The target is vitellogenin from Neoheterodontei, possibly a single domain of the protein.

Target sequence: MAREFIAVNVWSKGLDQGVGNLFQSSLLNFPLDFTTLVKLSTALASANSSSASKVLELWSELPRYTEYLDRNSSQDIRPVQDDLIWQLTRDKTPYSAGDFRIPSGVYGQLITTGRKGELEVPIIQWEVPYNGWELLKGEIQELLYQVAKGAGMVSPVQIQRVTDVTLFVRAVCRSQPGAAEGLADIVSLLYMVIQR

Starting nanobody (both chains are numbered sequentially, without an antibody numbering scheme): QVQLQESGGGLVQAGGSLRLSCAASGSISSFYQMDWDRQAPGKQRELVATINRSGLIVYADSVKGRFTISRDNAKNTVYLQMNSLKPEDTAVYYCNAKLSINARDIYDYWGQGTQVTVSS

Here is the predicted structure of the unmutated complex.
């Protein structure tokens, strides 16, 4: 099917070209390109078991927490090597929900070619002490918090994000039942909440 | 419980080289960060070099260009190649490994240290 063709193309040509490059950069920029990352991950994980295993490995090995460098975030970082490597000087709590934190002392790489719309906005990719599944859990918990806080008023963007995440978690659980342990329950709750 | 053992220290003449090793009792691929630190008598412990799980490497300014950190996941060992050694590099060198089990539980494991002495 189309998903199998995409998977063959990505894995045979490598992650430095075409759709493979888009997938790799969206993974390295987690969570800035979240929709692209999740949709590509779902397509690759659904193609066949070999492709699903490669997706799972990439999520476990390389995820970072990436943010645009703005005035607020620049107060809690210091340079440690050239103008390219920075260190977080205070704990960072990117989500309102849960206990997720990026501890003081982690290093990040500054990428000066980042863009936000038409503007060149630097980004920093933090080397976090979590794998991509823990990062994804943080995003899902934050989405649940925002949906619950909205008192039943759910935006089309939120519905789309819940749908995308639900499809991804289901594809992973179908292929590797233990790989997304704990995520399936949270996603099921989130899906039920938006059906109201 | 993870155990770290440093080796390769000793006495060396200024301008010489040493290679330190840090062998881990478990898989080093599970640590998100491994460091070499050093402590000279009467001074505070300072970072020498860091290697992260992604391969990101950081050096202290005082050793940049002279020292090289590397790892061998198959041997569960992290190395510090020290070239162009100076008397100021004299210290006990410690290996540190950082593990996260979840968002809250971050563990530091330290080796016992290995003495490096650089004579003038």
């Amino acid at each position: 099917m189309a998903r199998e063709f995409i998977a063959v193309n990505v894995w045979s040509k490598g992650l430095d070209q075409g759709v493979g490059n888009l997938f790799q950069s969206s993974l390295l920029n987690f969570p800035l390109d979240f929709t692209t990352l999740v949709k590509l991950s779902t397509a690759l994980a659904s193609a066949n078991s070999s492709s699903a295993s490669k997706v799972l490995e990439l999520w476990s090995e390389l995820p970072r927490y990436t943010e645009y460098l703005d005035r607020n975030s620049s107060q809690d970082i210091r340079p440690v090597q050239d103008d390219l490597i920075w260190q977080l000087t205070r704990d960072k709590t990117p989500y309102s929900a849960g206990d997720f934190r990026i501890p003081s002392g982690v290093y990040g790489q500054l990428i000066t070619t980042g863009r936000k719309g038409e503007l060149e906005v630097p980004i920093i990719q933090w080397e976090v002490p979590y794998n991509g599944w823990e990062l994804l859990k943080g995003e899902i918990q934050e989405l649940l918090y925002q949906v619950a806080k909205g008192a039943g008023m759910v935006s089309p963007v939120q519905i789309q994000r819940v749908t995308d995440v639900t499809l991804f978690v289901r594809a992973v659980c179908r292929s590797q039942p233990g790989a997304a342990e704990g995520l399936a329950d949270i996603v099921s709750l989130l899906y039920m909440v938006i059906q109201r | 419980q993870v155990q770290l053992q440093e080796s390769g220290g000793g006495l060396v003449q200024a301008g010489g080289s040493l290679r330190l090793s840090c062998a881990a009792s478990g898989s080093i691929s599970s640590f998100y960060q491994m460091d070499w630190d050093r402590q000279a008598p009467g001074k505070q412990r300072e970072l020498v070099a860091t290697i992260n799980r992604s391969g990101l490497i950081v050096y202290a300014d005082s050793v940049k260009g002279r020292f090289t950190i590397s790892r061998d996941n198959a041997k569960n060992t992290v190395y510090l190649q020290m070239n162009s050694l100076k008397p100021e590099d004299t210290a006990v060198y410690y290996c540190n490994a950082k593990l996260s089990i979840n968002a809250r539980d971050i563990y530091d494991y330290w080796g016992q240290g290995t003495q490096v002495t650089v004579s003038s």

All structures and outcomes below are computed predictions, and none has been tested experimentally.

## Mutant 1: N52→L

N52→L, in the binder's CDR2, ranks higher than the starting design. Asparagine lies against target E127, and leucine keeps that contact while also reaching target Y107, which binder Q33 and T50 cease to touch. A nonpolar side chain plausibly suits this aromatic surface better than an amide. The mutant becomes the current lead.

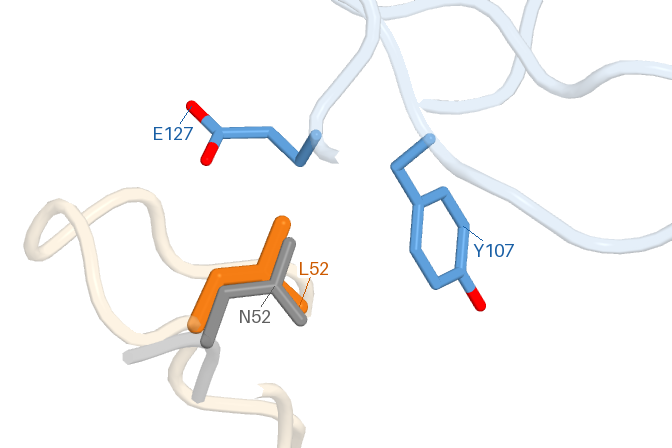
N52→L beside target Y107 and E127, with the old side chain in gray, the new one in orange and target residues in blue. Each close-up shows one of several predicted models, with close polar atoms joined by dashes; the text goes by what most predictions agree on, which may be fewer bonds.

## Mutant 2: S54→R

With S54→R in CDR2, predicted binding is unchanged. Serine hydrogen-bonds to target E127, whereas arginine bonds to the backbone of target E61 and P63 and rests against the positively charged R64. The new bonds may be offset by the lost one and by charge repulsion. The current lead stands.

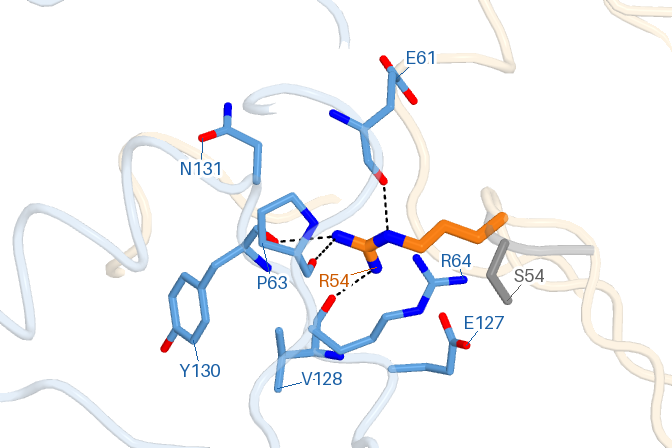
S54→R among target E61, P63, R64 and E127.

## Mutant 3: I57→T

The CDR2 substitution I57→T ranks level with the current lead and is not retained. Both residues hydrogen-bond to target Q81 through their own backbone, which probably makes the side chain unimportant.

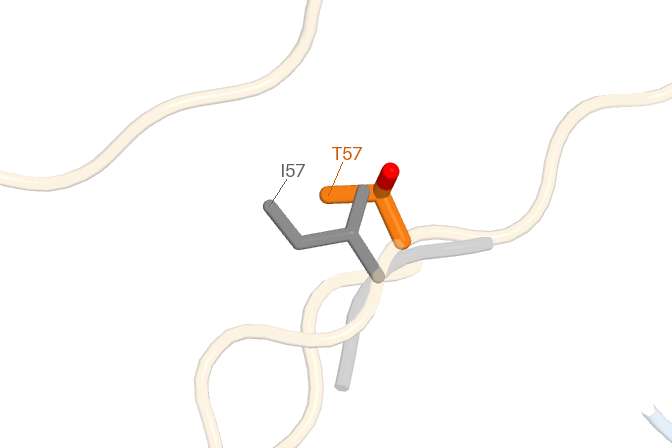
I57→T, with no target residue near enough to be drawn.

## Mutant 4: S54→R + I57→T

Combining S54→R + I57→T also leaves the ranking about where it was. Here arginine replaces serine's hydrogen bond to target E127 with a salt bridge, but still sits against target R64. The backbone bond to target Q81 persists. Neither substitution is kept.

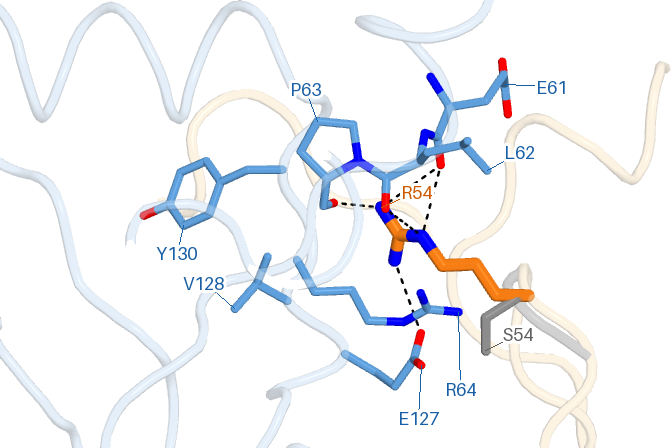
S54→R near target P63, R64 and E127.

## Mutant 5: S54→T + I106→V

S54→T + I106→V underperforms in silico and is dropped. Threonine preserves the hydrogen bond to target E127 and adds packing there. In CDR3, isoleucine only grazes target P103 and P129, and the shorter valine has no persistent contact. These small differences do not clearly explain the decline.

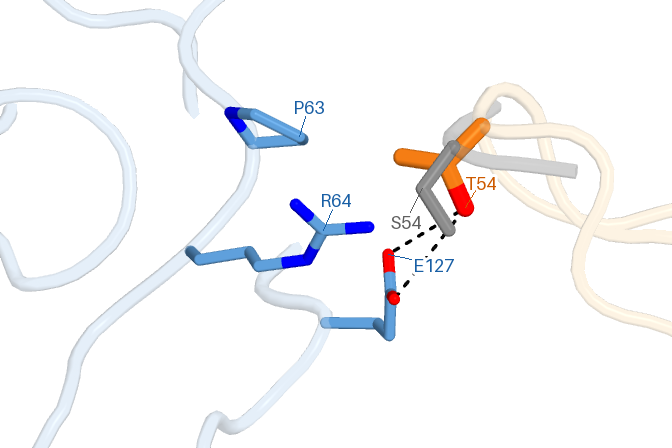
S54→T with target P63, R64 and E127.

## Mutant 6: L56→F + I57→V + S100→T

The calculation disfavors L56→F + I57→V + S100→T, so the current lead stays. In CDR2, phenylalanine keeps target I85 but exchanges E127 for Q109, and valine maintains the backbone bond to Q81. In CDR3, threonine touches target P129 and Y130 but lacks serine's hydrogen bond to the P129 backbone. No single substitution can be blamed.

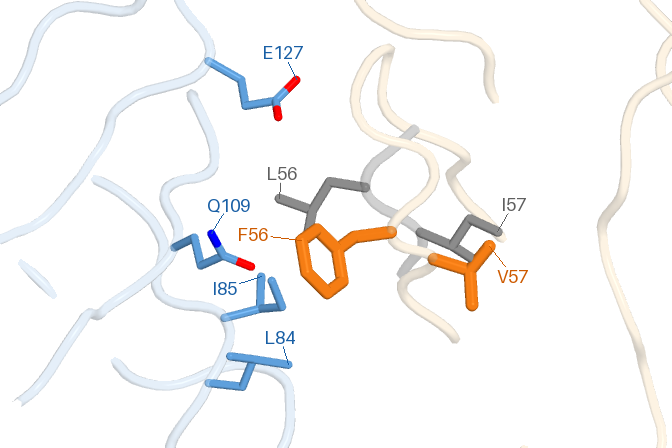
L56→F and I57→V with target L84, I85, Q109 and E127.

## Mutant 7: S54→R + A103→W

For S54→R + A103→W, predicted binding is improved. In CDR3, alanine meets only target Y130, by packing and a backbone hydrogen bond. Tryptophan gives up that bond but spreads over target F100, Y130 and the helical residues E134, K137, G138 and Q141. Arginine forms a salt bridge with target E127 and bonds to the E61 and P63 backbone.

Since S54→R alone was neutral, the gain probably comes from the large indole ring covering more surface, whether independently or together with arginine. Both substitutions enter the current lead.

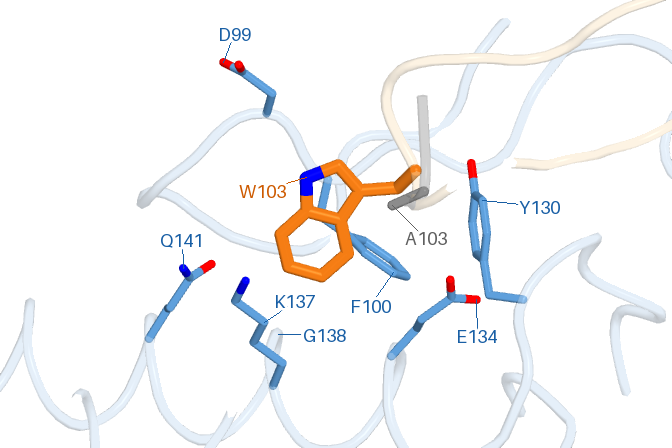
A103→W against target F100, Y130, E134, K137, G138 and Q141.

## Mutant 8: N102→Q + W103→Y

The CDR3 pair N102→Q + W103→Y performs on a par with the current lead, which is retained. Either amide at 102 merely brushes target Y130 and E134. Tyrosine loses packing on target K137, G138 and Q141, but adds D99 and hydrogen-bonds to Y130 and the backbone of E134 and G138. These polar contacts may compensate for the smaller ring.

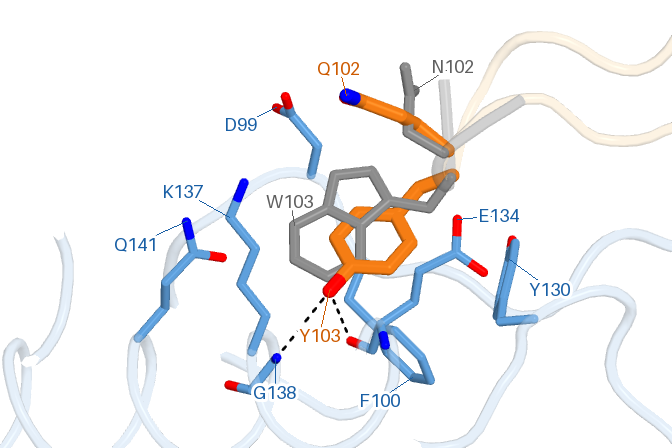
W103→Y and N102→Q near target D99, F100, Y130, E134 and G138.

## Mutant 9: R54→L + W103→F + R104→K

R54→L + W103→F + R104→K ranks lower and is discarded. Leucine lies against target P63 and R64 without arginine's hydrogen bonds or salt bridge. Phenylalanine packs much as tyrosine did but makes no hydrogen bonds, while lysine preserves the salt bridge to target D99. The losses at binder 54 and 103 are the likelier causes, though they cannot be separated.

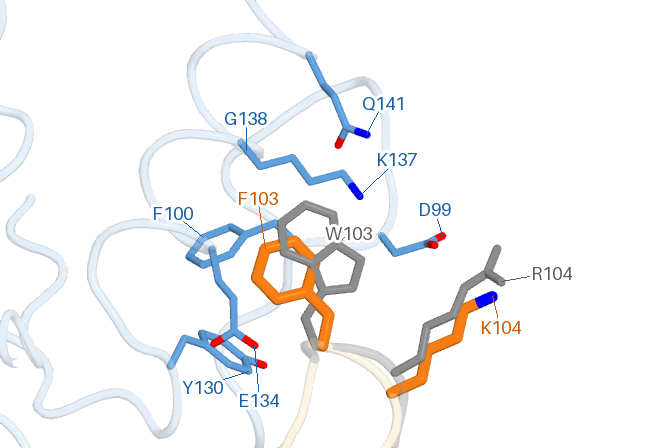
W103→F and R104→K near target D99, F100, Y130 and E134.

## Mutant 10: S30→R + R53→N + S100→A

S30→R + R53→N + S100→A is favored by the calculation and becomes the current lead. Position 30 in CDR1 has no persistent target contact with either residue, position 53 in CDR2 loses its faint contact with target E61 and Y130, and alanine rests on target P129 as serine did. The substituted residues thus offer little explanation. Binder W103 and R104 gain backbone hydrogen bonds to target R101, suggesting that CDR3 settles differently.

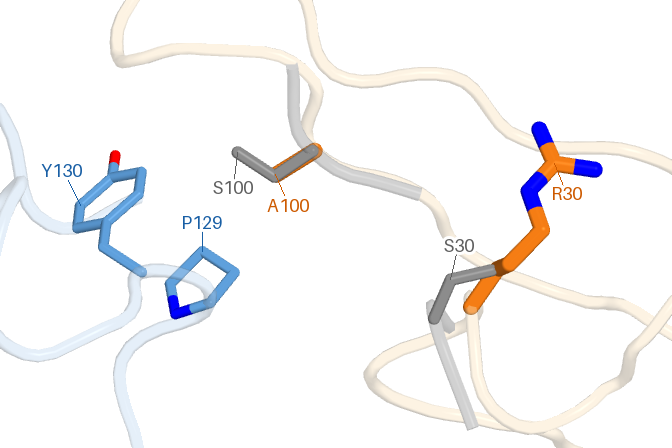
S100→A and S30→R, shown with target P129 and Y130.

## Mutant 11: I57→T + L99→K + Y107→E

The binder substitutions I57→T + L99→K + Y107→E bring no appreciable change in rank and are not adopted. The backbone bond to target Q81 survives, and the two CDR3 positions make no lasting target contact before or after. Elsewhere, binder R30 gains a salt bridge to target E134 while R54 loses its bridge to E127 and its backbone partners, changes that may cancel.

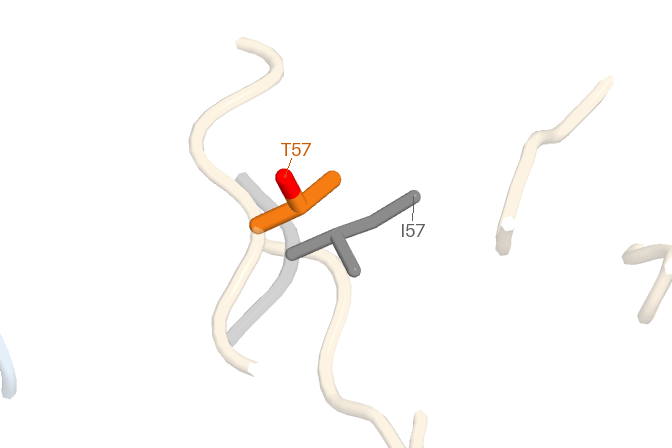
I57→T, with no target residue within drawing range.

## Mutant 12: R54→S

On reverting R54→S, predicted binding is reduced. Serine still hydrogen-bonds to target E127, but the salt bridge and the bonds to the backbone of target P63 and Y130 are gone. Arginine, neutral when first introduced, appears to be useful in this later background and is kept.

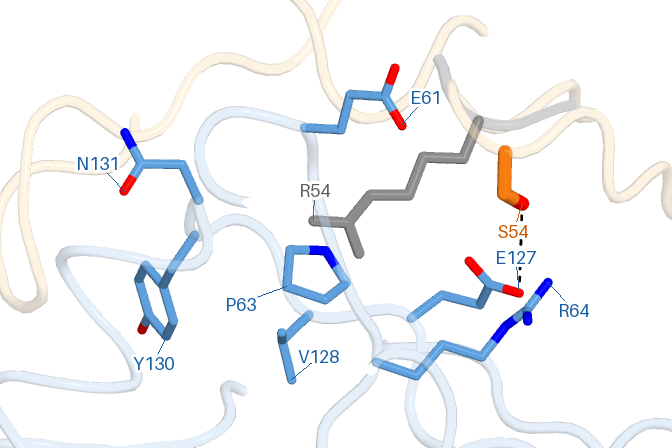
R54→S among target P63, R64, E127 and Y130.

## Mutant 13: R54→V

R54→V ranks far lower and is rejected. The mutant has no reliably predicted binding mode, so its contacts cannot be read. Unlike arginine or serine, valine has no side-chain hydrogen-bond donor for target E127, which may contribute to the fall.

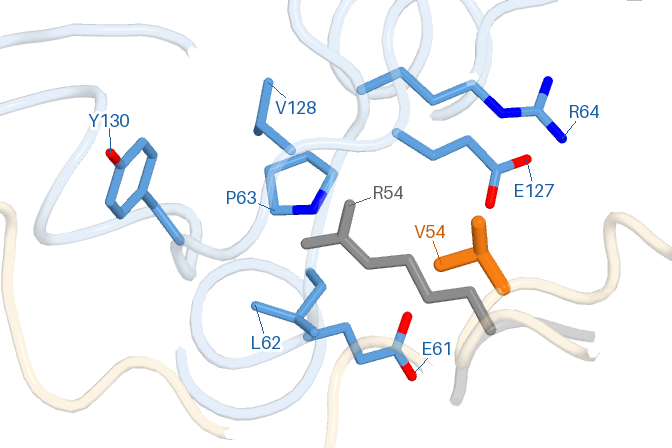
R54→V near target P63, R64, E127 and Y130.

## Mutant 14: V58→I

V58→I in CDR2 neither outperforms nor underperforms the current lead. Both side chains cover target I85 and Y107, so this hydrophobic patch seems to accommodate an extra methylene without benefit. Binder T50 loses its contact with target Y107, and framework K64 its salt bridge to target D82. Valine stays.

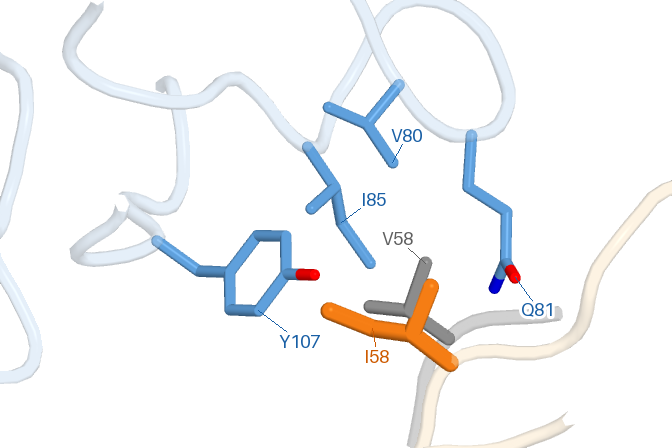
V58→I beside target V80, Q81, I85 and Y107.

## Mutant 15: D105→T

After D105→T in CDR3, predicted binding is essentially the same. Aspartate has no stable target contact and threonine only skims target R101, consistent with a peripheral position. The substitution is not carried forward.

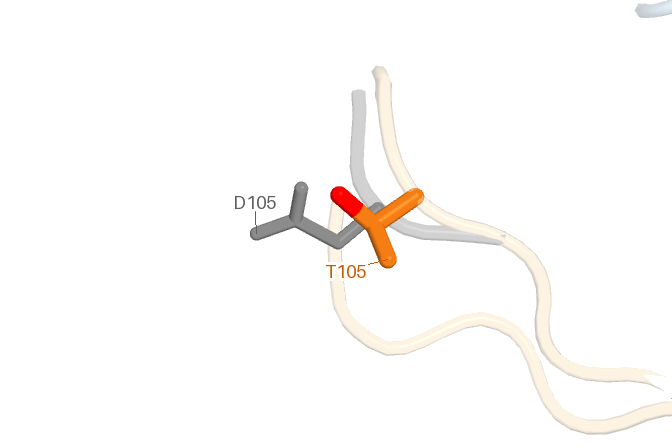
D105→T, with no target residue close enough to appear.

## Mutant 16: T50→F + R54→Y + I106→V

T50→F + R54→Y + I106→V is strongly disfavored, and the binder cannot be placed with confidence. In the current lead, which is kept, T50 in CDR2 touches target Y107, R54 pairs with target E127, and I106 lies on target P103. Crowding by the new rings or loss of the positive charge could be responsible, but neither is isolated.

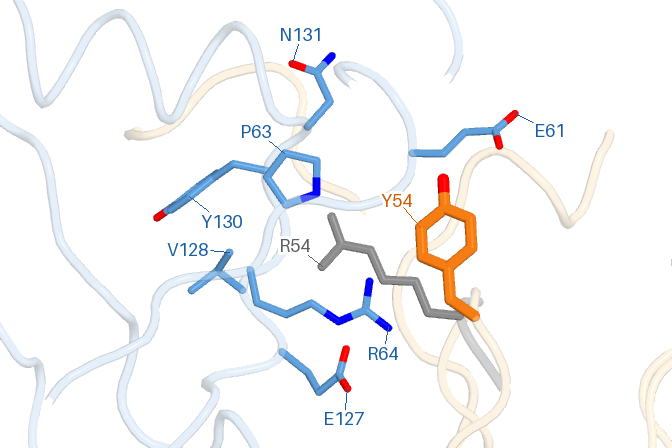
R54→Y laid onto the earlier design's pose, near target P63, R64, E127 and Y130.

## Mutant 17: R54→D + A100→F

R54→D + A100→F underperforms by a wide margin, yields no dependable pose and is set aside. Aspartate would put a negative charge where arginine pairs with target E127, and phenylalanine may be too large where alanine meets target P129. Both explanations are inferences from the current lead's structure.

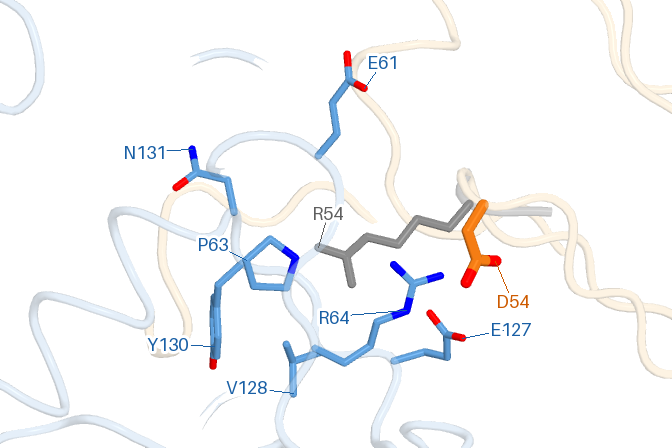
R54→D laid onto the earlier design's pose, near target R64, E127 and Y130.

## Mutant 18: Y32→K + V58→L

With Y32→K + V58→L, predicted binding is greatly reduced. In CDR1, tyrosine rests on target P129, whereas lysine makes only glancing contacts along target S60 to R64 and V128 to Y130. Leucine keeps target I85 and Y107 and adds V80 and Q81. Binder R54 also loses its salt bridge and hydrogen bonds. Removing the ring from the proline may unsettle this region, although the leucine could contribute. Neither substitution is retained.

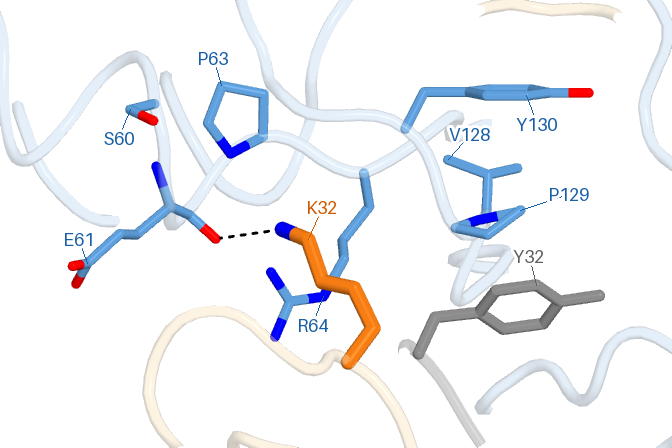
Y32→K near target E61, P63, R64, P129 and Y130.

## Final design and target preferences

The best design is mutant 10, which carries S30→R + N52→L + R53→N + S54→R + S100→A + A103→W. It ranks far higher than the start, and its interface is predicted with confidence.

Final sequence: QVQLQESGGGLVQAGGSLRLSCAASGSISRFYQMDWDRQAPGKQRELVATILNRGLIVYADSVKGRFTISRDNAKNTVYLQMNSLKPEDTAVYYCNAKLAINWRDIYDYWGQGTQVTVSS

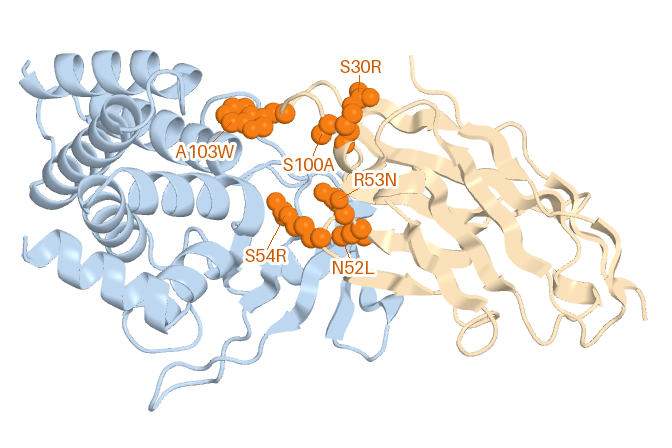
The final complex, with the target in pale blue, the binder in pale orange and side chains that differ from the start as orange spheres.

The predictions favor a large aromatic residue at binder 103, covering target F100, Y130 and the adjacent helix. Tryptophan serves, and a mutant with hydrogen-bonding tyrosine ranks similarly. At binder 54 they favor arginine, which reaches target E127 and nearby backbone despite the proximity of R64. Aliphatic side chains suit binder 52, 56 and 58, along target E127, I85 and Y107, while the best design meets target P129 with Y32 and a small residue at 100.

Binder 57 and 59 hold target Q81, and 103 and 104 hold target R101, through the binder's backbone. Side-chain changes at 57 and 105 are tolerated without predicted gain.

The clearest substitution to avoid is valine at 54. Mutants with threonine, leucine, tyrosine or aspartate there, phenylalanine at 50, 56, 100 or 103, lysine at 32 with leucine at 58, or valine at 106 are also disfavored, but these were tried only in combination, so their individual costs remain uncertain.